A nanobody against a Burkholderiales translational machinery protein

The surface this nanobody covers is one face of a helix, together with a neighbouring strand and loop, on a translational machinery protein from Burkholderiales (the sequence may be just one domain of it). All structures and binding effects here are computed estimates that experiments would have to confirm.

Target sequence: MSTYHAVVWMDQKEAHVMHFDAESMQAERVKSRSHHQRAAGQLQKDTHHAGMTEKEAAEYFGAIAQALEGSQEVLVLGPARMHEEFKEWTAKHLPAAAKTIVGSEKADHPTDGQVVALARRYFHKFDNMAGKAGGR

Starting nanobody: QVQLQESGGGLVQAGGSLRLSCAASGYTFSIFWMGWYRQAPGKEREFVAAILLDILEIYADSVKGRFTISRDNAKNTVYLQMNSLKPEDTAVYYCAAELEEQPGYDYWGQGTQVTVSS

In silico complex, binder last:
């Protein structure tokens, strides 16, 4: 289901993509192939994005962007830098999708329910205050 | 129902640091977020930083990398560590909070003066 708002929490292993409105949410998982391949003992030869090759990054970030399709305002979150890497990659490779990303913030290991609660309040109160381009 | 009390303001030279505190007191409340706004003379109040459920930290671009917000849940107190202060950080700093029980209503402190001299 796509909704006006979405939030993703992500690290190197996976992304939790959540489409939500005031009363409901739907979640899906996007898994990083490089993490699963390393767990299976496969050698990683070249790393450019927080432990991923450019091809692995494009596959992971591309799948996240596809899961976010249809949403008009997206908040990206993560415990480290992977969500910032996703935002930067999207600005470079998928500029239309990048326009929907209205915030990119640090969040350390919340539950999916907490992520949605935080996103609801963020979009209600803070989305124009965190230094969005346009300076509203 | 809730009162917010700021402390830690003062005069500091550029490049210096200050730590602001804001304690929330009252009966039977749950705080969803606490944060800081500031207002320089002749200017509109502007957002500085907030912490939501002590999980999500939000900063205005002008303070990212210099200011750090944190929360002590046991004391219902939020802290703002301000490093690398600049004269343009001079303002009255106001603590603000929203309770889970009263969505859409902001509680405000009385403000504490921060003055950064060159």
């Amino acid at each position: 289901m796509s909704t006006y708002h979405a939030v993703v929490w992500m690290d190197q292993k996976e992304a939790h993509v959540m489409h939500f409105d005031a009363e409901s949410m739907q979640a899906e998982r996007v898994k990083s192939r490089s993490h699963h391949q390393r767990a299976a003992g496969q050698l990683q030869k070249d790393t450019h994005h927080a432990g991923m090759t450019e091809k692995e990054a494009a596959e992971y970030f591309g799948a996240i962007a596809q899961a976010l399709e249809g949403s008009q305002e997206v908040l990206v979150l993560g415990p480290a830098r992977m969500h910032e890497e996703f935002k930067e990659w999207t600005a470079k490779h998928l500029p239309a999708a990048a326009k929907t990303i209205v915030g990119s913030e640090k969040a350390d290991h919340p539950t999916d329910g907490q992520v949605v609660a935080l996103a609801r309040r963020y979009f209600h109160k803070f989305d124009n205050m965190a230094g969005k381009a346009g300076g509203r | 129902q809730v009162q917010l009390q700021e402390s830690g303001g003062g005069l500091v030279q550029a490049g210096g640091s200050l730590r602001l505190s804001c304690a929330a007191s009252g009966y039977t409340f749950s705080i969803f977020w606490m944060g800081w706004y500031r207002q320089a003379p002749g200017k509109e109040r502007e957002f500085v930083a907030a912490i939501l459920l002590d999980i999500l930290e939000i900063y205005a671009d002008s303070v990212k990398g210099r200011f750090t917000i944190s929360r002590d849940n046991a004391k219902n107190t939020v802290y703002l560590q301000m490093n690398s202060l600049k004269p343009e950080d001079t303002a009255v700093y106001y603590c603000a909070a929203e309770l889970e029980e009263q969505p859409g209503y902001d509680y405000w402190g009385q403000g504490t003066q921060v003055t950064v001299s060159s």

Residues are numbered sequentially along each chain, without an antibody numbering scheme. At the outset, the binder's CDR2 loop lies over the target's Leu118, Tyr122 and Phe126, while acidic residues in CDR3 pair with the target's Arg121 and Lys125. Replacements are always in the binder. Each mutant is made from the running best, initially the starting nanobody, and compared with it.

1. Binder Leu56, in CDR2, rests against target Glu105 and Leu118, and Asp106, in CDR3, forms a salt bridge with target Lys125. How does p.Leu56Tyr/p.Asp106Ser bind compared with the running best? Prediction: More weakly, so the starting design stays. The mutant has no reliable placement on the target from which to read contacts. Serine gives up the charge that paired with Lys125, and tyrosine may be too bulky for the leucine's place, but the two effects cannot be separated.

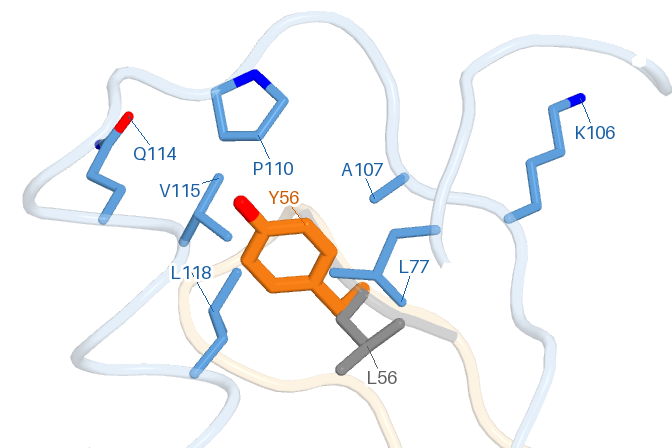
The p.Leu56Tyr replacement, laid onto the earlier design's pose near target Lys106, Ala107, Pro110 and Leu118, with the old side chain gray, the new one orange and target residues blue. In every panel, a dashed line is a polar contact in that particular model; the text goes by what most predictions agree on, which may be fewer bonds.

2. Neither Phe29, in the binder's CDR1, nor Gly104, in CDR3, is in steady contact with the target. Would p.Phe29Ser/p.Gly104Asp hurt the binder's grip? Prediction: No, it would improve it, and this mutant becomes the running best. Ser29 also stays clear, whereas Asp104 lies against target His124 and hydrogen-bonds to it. A carboxylate is a good partner for a histidine ring, so this is the likelier source of the gain, though Ser29 could help indirectly.

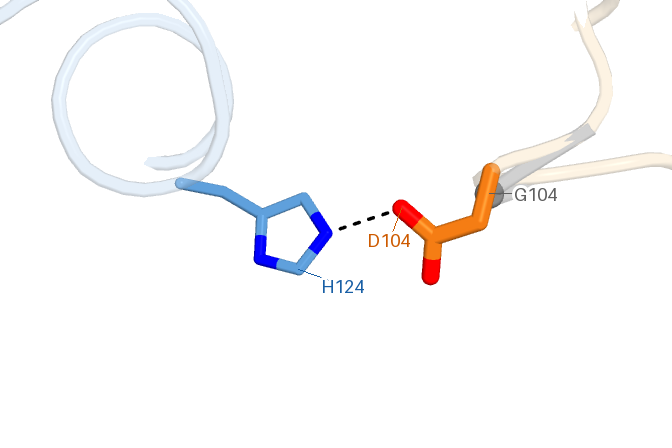
The p.Gly104Asp replacement beside target His124.

3. Binder Asp104 now bonds to target His124, and Asp106 still pairs with target Lys125. Might p.Asp104His/p.Asp106Trp make this a weaker binder? Prediction: Yes, far weaker, and the running best stands. No trustworthy complex emerges. Removing both negative charges beside a basic stretch of helix is a plausible cause, and the larger rings may also be hard to accommodate.

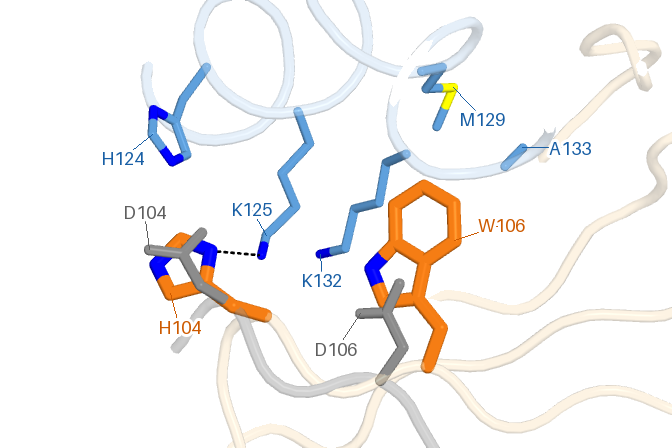
The p.Asp104His/p.Asp106Trp replacements with target His124, Lys125, Met129 and Lys132.

4. Binder Ile55, in CDR2, nestles among target Ala107, Pro110, Gln114 and Leu118, while Asp104 holds His124. Does p.Ile55Leu/p.Asp104Ser render the binder less effective? Prediction: Yes, much less effective, so neither replacement is kept. The binding position becomes uncertain. Leucine is as large as isoleucine but branches farther from the backbone, and serine is shorter than aspartate and uncharged; either difference could matter.

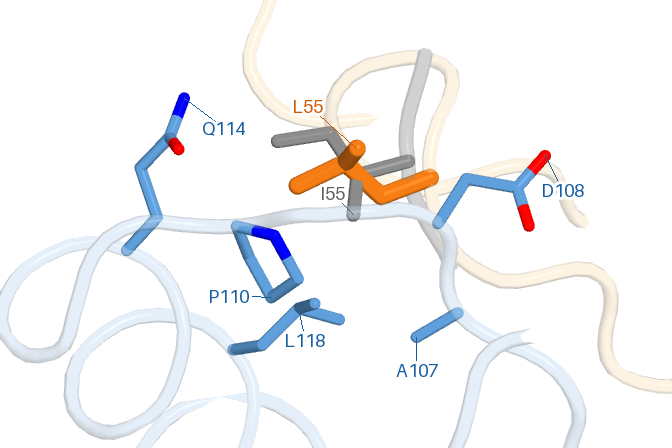
The p.Ile55Leu replacement among target Ala107, Asp108, Pro110, Gln114 and Leu118.

5. The same binder residues are involved here: Ile55 in its largely nonpolar niche and Asp104 at target His124. Gain, loss or no change from p.Ile55Arg/p.Asp104Ser? Prediction: A large loss, leaving the running best as it is. Again the binder finds no dependable position. A long, charged arginine seems ill suited to the niche, but this mutant shares Ser104 with the previous one, and that alone might explain both results.

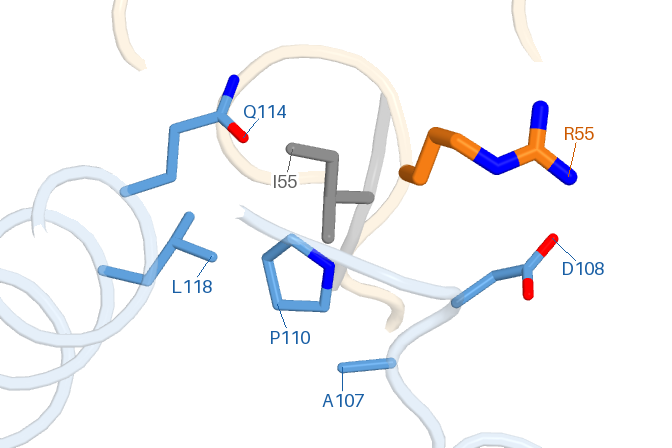
The p.Ile55Arg replacement, laid onto the earlier design's pose near target Ala107, Asp108, Pro110, Gln114 and Leu118.

6. Binder Ile58, in CDR2, leans on the aromatic rings of target Tyr122 and Phe126. Does p.Ile58Thr leave affinity intact? Prediction: No, affinity drops, and Ile58 stays. Thr58 still reaches Tyr122 but loses Phe126, and farther away the binder's Asp104 stops packing against His124. Threonine branches like isoleucine but is smaller and polar, so it probably covers this aromatic surface less well.

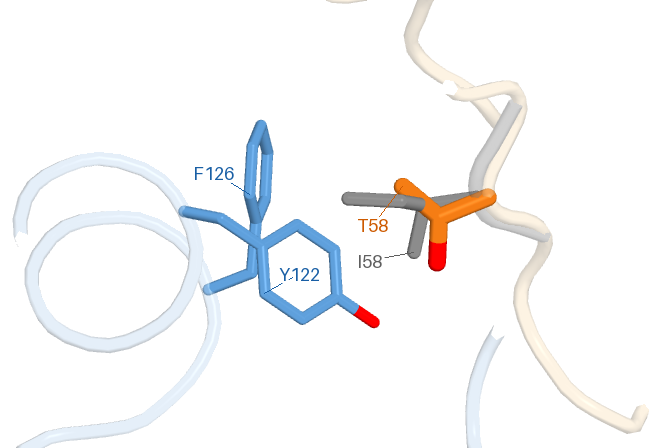
The p.Ile58Thr replacement beside target Tyr122 and Phe126, with the old binder laid onto the new pose.

7. Binder Trp33, in CDR1, lies against target Lys125 and Phe126, and Leu52, in CDR2, touches Leu118, Arg121 and Phe126. How does p.Trp33Ile/p.Leu52Trp compare with the running best? Prediction: It binds more tightly and takes over as the running best. Ile33 only grazes Arg121 and Lys125, while Trp52 spreads across Leu118, Arg121, Tyr122 and Lys125. The binder shifts, and its framework residues let go: Tyr37 of target Met129, and Phe47 of Phe126 and Met129. In exchange, binder Glu98 gains a salt bridge to Lys125, Glu100 a backbone hydrogen bond to Arg121, and Pro103 a contact with Arg121. The broad indole ring probably suits the nonpolar stems of the arginine and lysine, and the smaller Ile33 may make room for it, but neither replacement is tested alone.

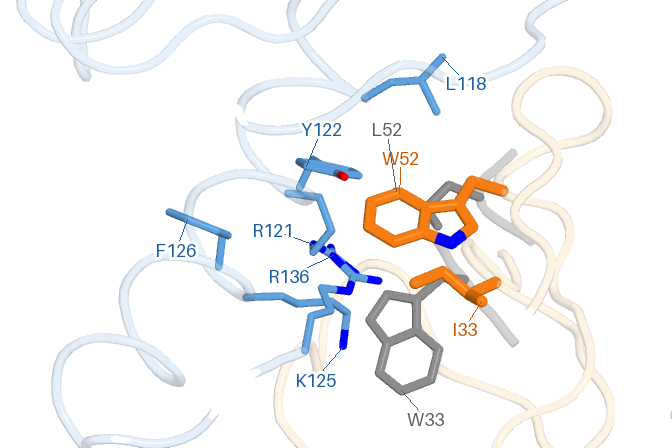
The p.Trp33Ile/p.Leu52Trp replacements with target Leu118, Arg121, Tyr122, Lys125 and Phe126.

8. Binder Leu53, in CDR2, touches target Leu118, and Asp104 keeps its hydrogen bond to His124. Would p.Leu53Phe/p.Asp104Thr hurt the binder's grip? Prediction: Yes, it would weaken it greatly, and both replacements are dropped. The model offers no convincing arrangement of the two proteins. Losing the carboxylate at 104 is a recurring suspect, so this says little about phenylalanine at 53.

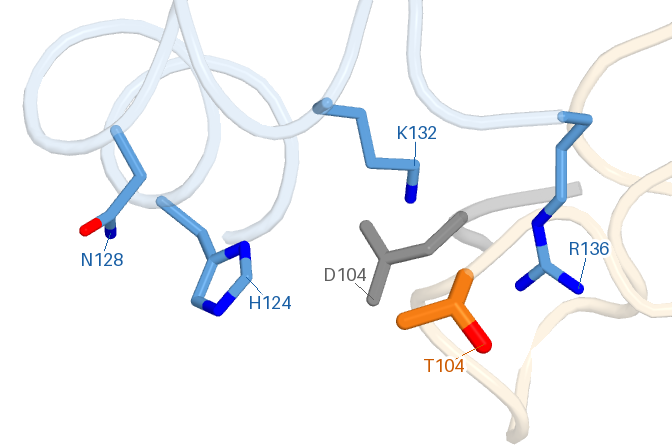
The p.Asp104Thr replacement with target His124, Asn128, Lys132 and Arg136.

9. In the shifted complex, binder Ile58 sits against target Glu105 and Tyr122. Might p.Ile58Ala make this a weaker binder? Prediction: Yes, much weaker, so Ile58 is retained. The mutant cannot be placed with confidence. Alanine's methyl group is probably too short to reach these neighbours, in keeping with the milder setback from threonine.

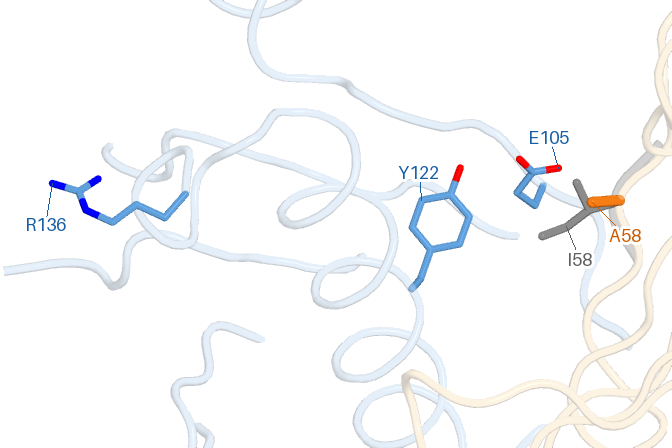
The p.Ile58Ala replacement with target Glu105, Tyr122 and Arg136.

10. Binder Leu53 meets the target helix only at Leu118. Does p.Leu53Trp render the binder less effective? Prediction: No, more effective, and this is the new running best. Trp53 keeps Leu118 and extends to Gln114 and Ala117. The small alanine probably leaves room for a large, flat ring to cover more of the helix. As the only replacement in this mutant, it can take the credit.

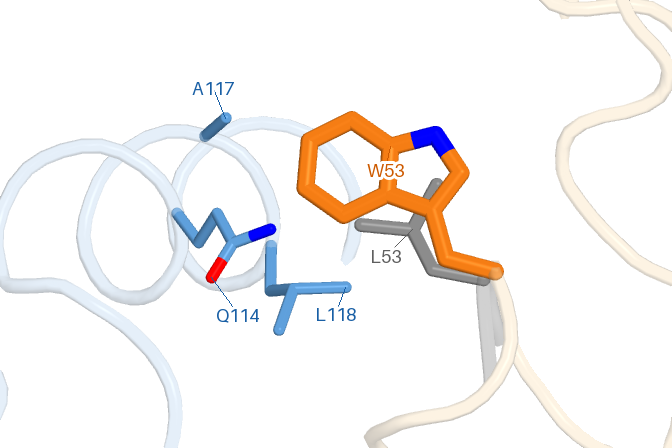
The p.Leu53Trp replacement against target Gln114, Ala117 and Leu118.

11. Binder Ile55 contacts target Ala107, Pro110, Gln114 and Leu118 and now shares a backbone-to-backbone hydrogen bond with Asp108. Pro103, in CDR3, rests on target Arg121. Gain, loss or no change from p.Ile55Val/p.Pro103Glu? Prediction: A large loss, and the running best is unchanged. Val55 retains only Pro110, and binder Glu57 no longer packs against target Lys106. Glu103 still touches Arg121 and adds a backbone hydrogen bond to Lys125. That bond apparently cannot offset a looser CDR2, and losing proline's rigidity may carry its own cost.

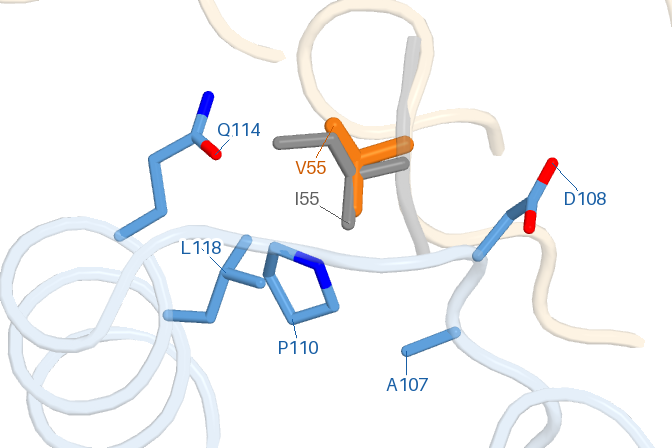
The p.Ile55Val replacement among target Ala107, Asp108, Pro110, Gln114 and Leu118.

12. Binder Ile55 fills the same niche, and Glu100, in CDR3, makes a backbone hydrogen bond to target Arg121. Does p.Ile55Val/p.Glu100Lys leave affinity intact? Prediction: No, affinity falls sharply, and the mutant is set aside. No settled binding position is found. A backbone bond need not depend on the side chain, but lysine brings positive charge near Arg121, and repulsion may compound any effect of the shorter valine.

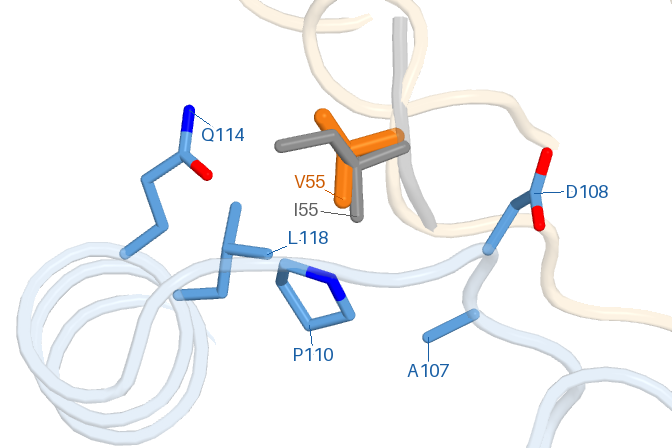
The p.Ile55Val replacement in this mutant, with target Ala107, Asp108, Pro110, Gln114 and Leu118.

13. Binder Ile58 touches target Glu105 and Tyr122, and Pro103 touches Arg121. How does p.Ile58Phe/p.Pro103Ser bind compared with the running best? Prediction: Far more weakly, so it is not carried forward. Phe58 keeps the isoleucine's neighbours, but Ser103 has no lasting contact. The hydrogen bonds from binder Ile55 to target Asp108 and from binder Asp104 to target His124 both disappear. A bulkier ring may displace CDR2, or a more flexible CDR3 may release Asp104; the contacts do not show which matters more.

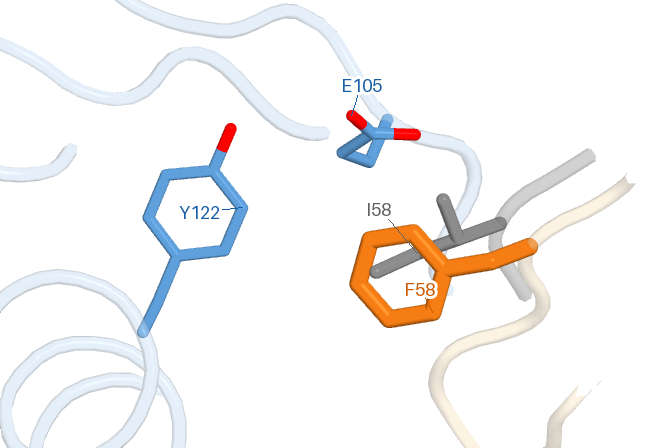
The p.Ile58Phe replacement beside target Glu105 and Tyr122.

14. Binder Phe32, in CDR1, lies against target Arg121, and Asp104 bonds to His124. Would p.Phe32Gln/p.Asp104Trp hurt the binder's grip? Prediction: Yes, severely, and the running best stands. The modelled complex is too uncertain to interpret. Glutamine removes an aromatic face from the arginine, and tryptophan puts a bulky, neutral ring in place of a small acid, so either could be responsible.

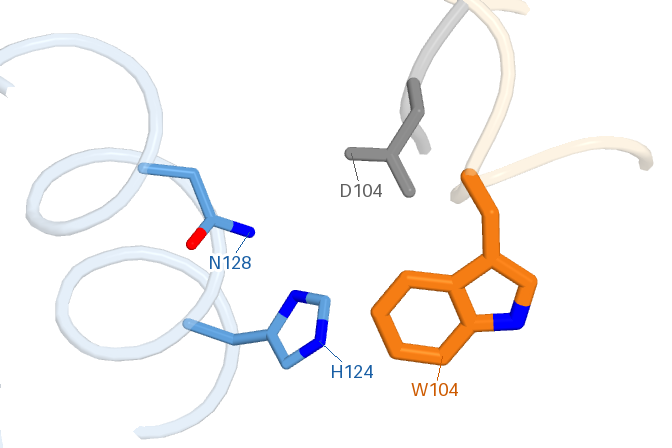
The p.Asp104Trp replacement with target His124 and Asn128.

15. Binder Ile55 sits among target Ala107, Pro110, Gln114 and Leu118, its backbone bonded to Asp108. Might p.Ile55Val, on its own, make this a weaker binder? Prediction: Yes, a weaker binder, so Ile55 stays. Val55 keeps Ala107, Pro110 and Leu118 but loses Gln114 and the backbone bond. Isoleucine's extra carbon seems to help seat the loop. The predicted loss is smaller than in mutants 11 and 12, suggesting that Glu103 and Lys100 add penalties of their own there.

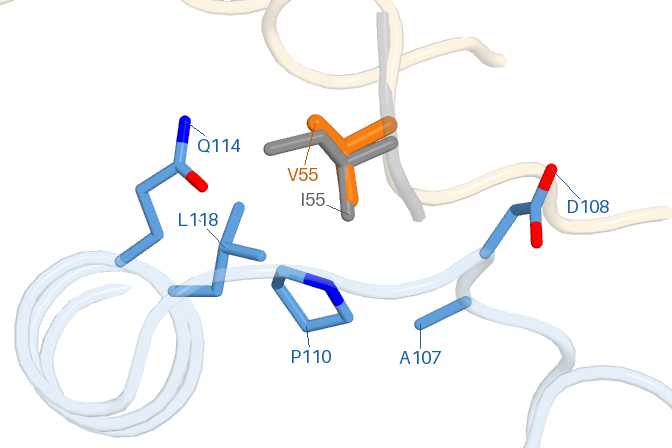
The lone p.Ile55Val replacement with target Ala107, Asp108, Pro110, Gln114 and Leu118.

The best design overall is mutant 10, which carries p.Phe29Ser/p.Trp33Ile/p.Leu52Trp/p.Leu53Trp/p.Gly104Asp. It is predicted to bind far better than the starting nanobody, with a confidently modelled interface.

Final nanobody: QVQLQESGGGLVQAGGSLRLSCAASGYTSSIFIMGWYRQAPGKEREFVAAIWWDILEIYADSVKGRFTISRDNAKNTVYLQMNSLKPEDTAVYYCAAELEEQPDYDYWGQGTQVTVSS

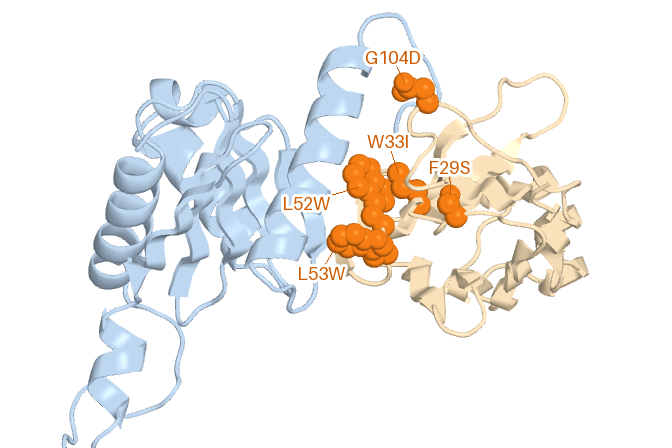
The whole final complex, with the target pale blue, the binder pale orange and side chains that differ from the start as orange spheres.

What does this target want from a binder? The predictions favor broad nonpolar coverage of the helix around target Leu118, supplied by tryptophan at binder position 53 and by Trp52 in combination with Ile33. Toward the strand and loop, they favor medium-sized aliphatic side chains: Ile55 in the niche by target Pro110, Leu56 against Glu105 and Leu118, and Ile58 against Glu105 and Tyr122. Backbone hydrogen bonds from binder Ile55 to target Asp108 and from binder Glu57 to target Lys106 secure this edge, with Glu57 also forming a salt bridge to that lysine.

Along the basic part of the helix, the predictions favor acidic partners, with binder Glu98 pairing with Arg121 and Lys125, and Asp104 bonding to His124. Binder Phe32, Pro103 and Glu100 also gather around Arg121.

The clearest predicted penalties come from shortening Ile55 or Ile58. Replacing Asp104, Asp106 or Pro103, or putting a positive charge at binder position 100, also looks best avoided, although those changes are only ever seen alongside another replacement.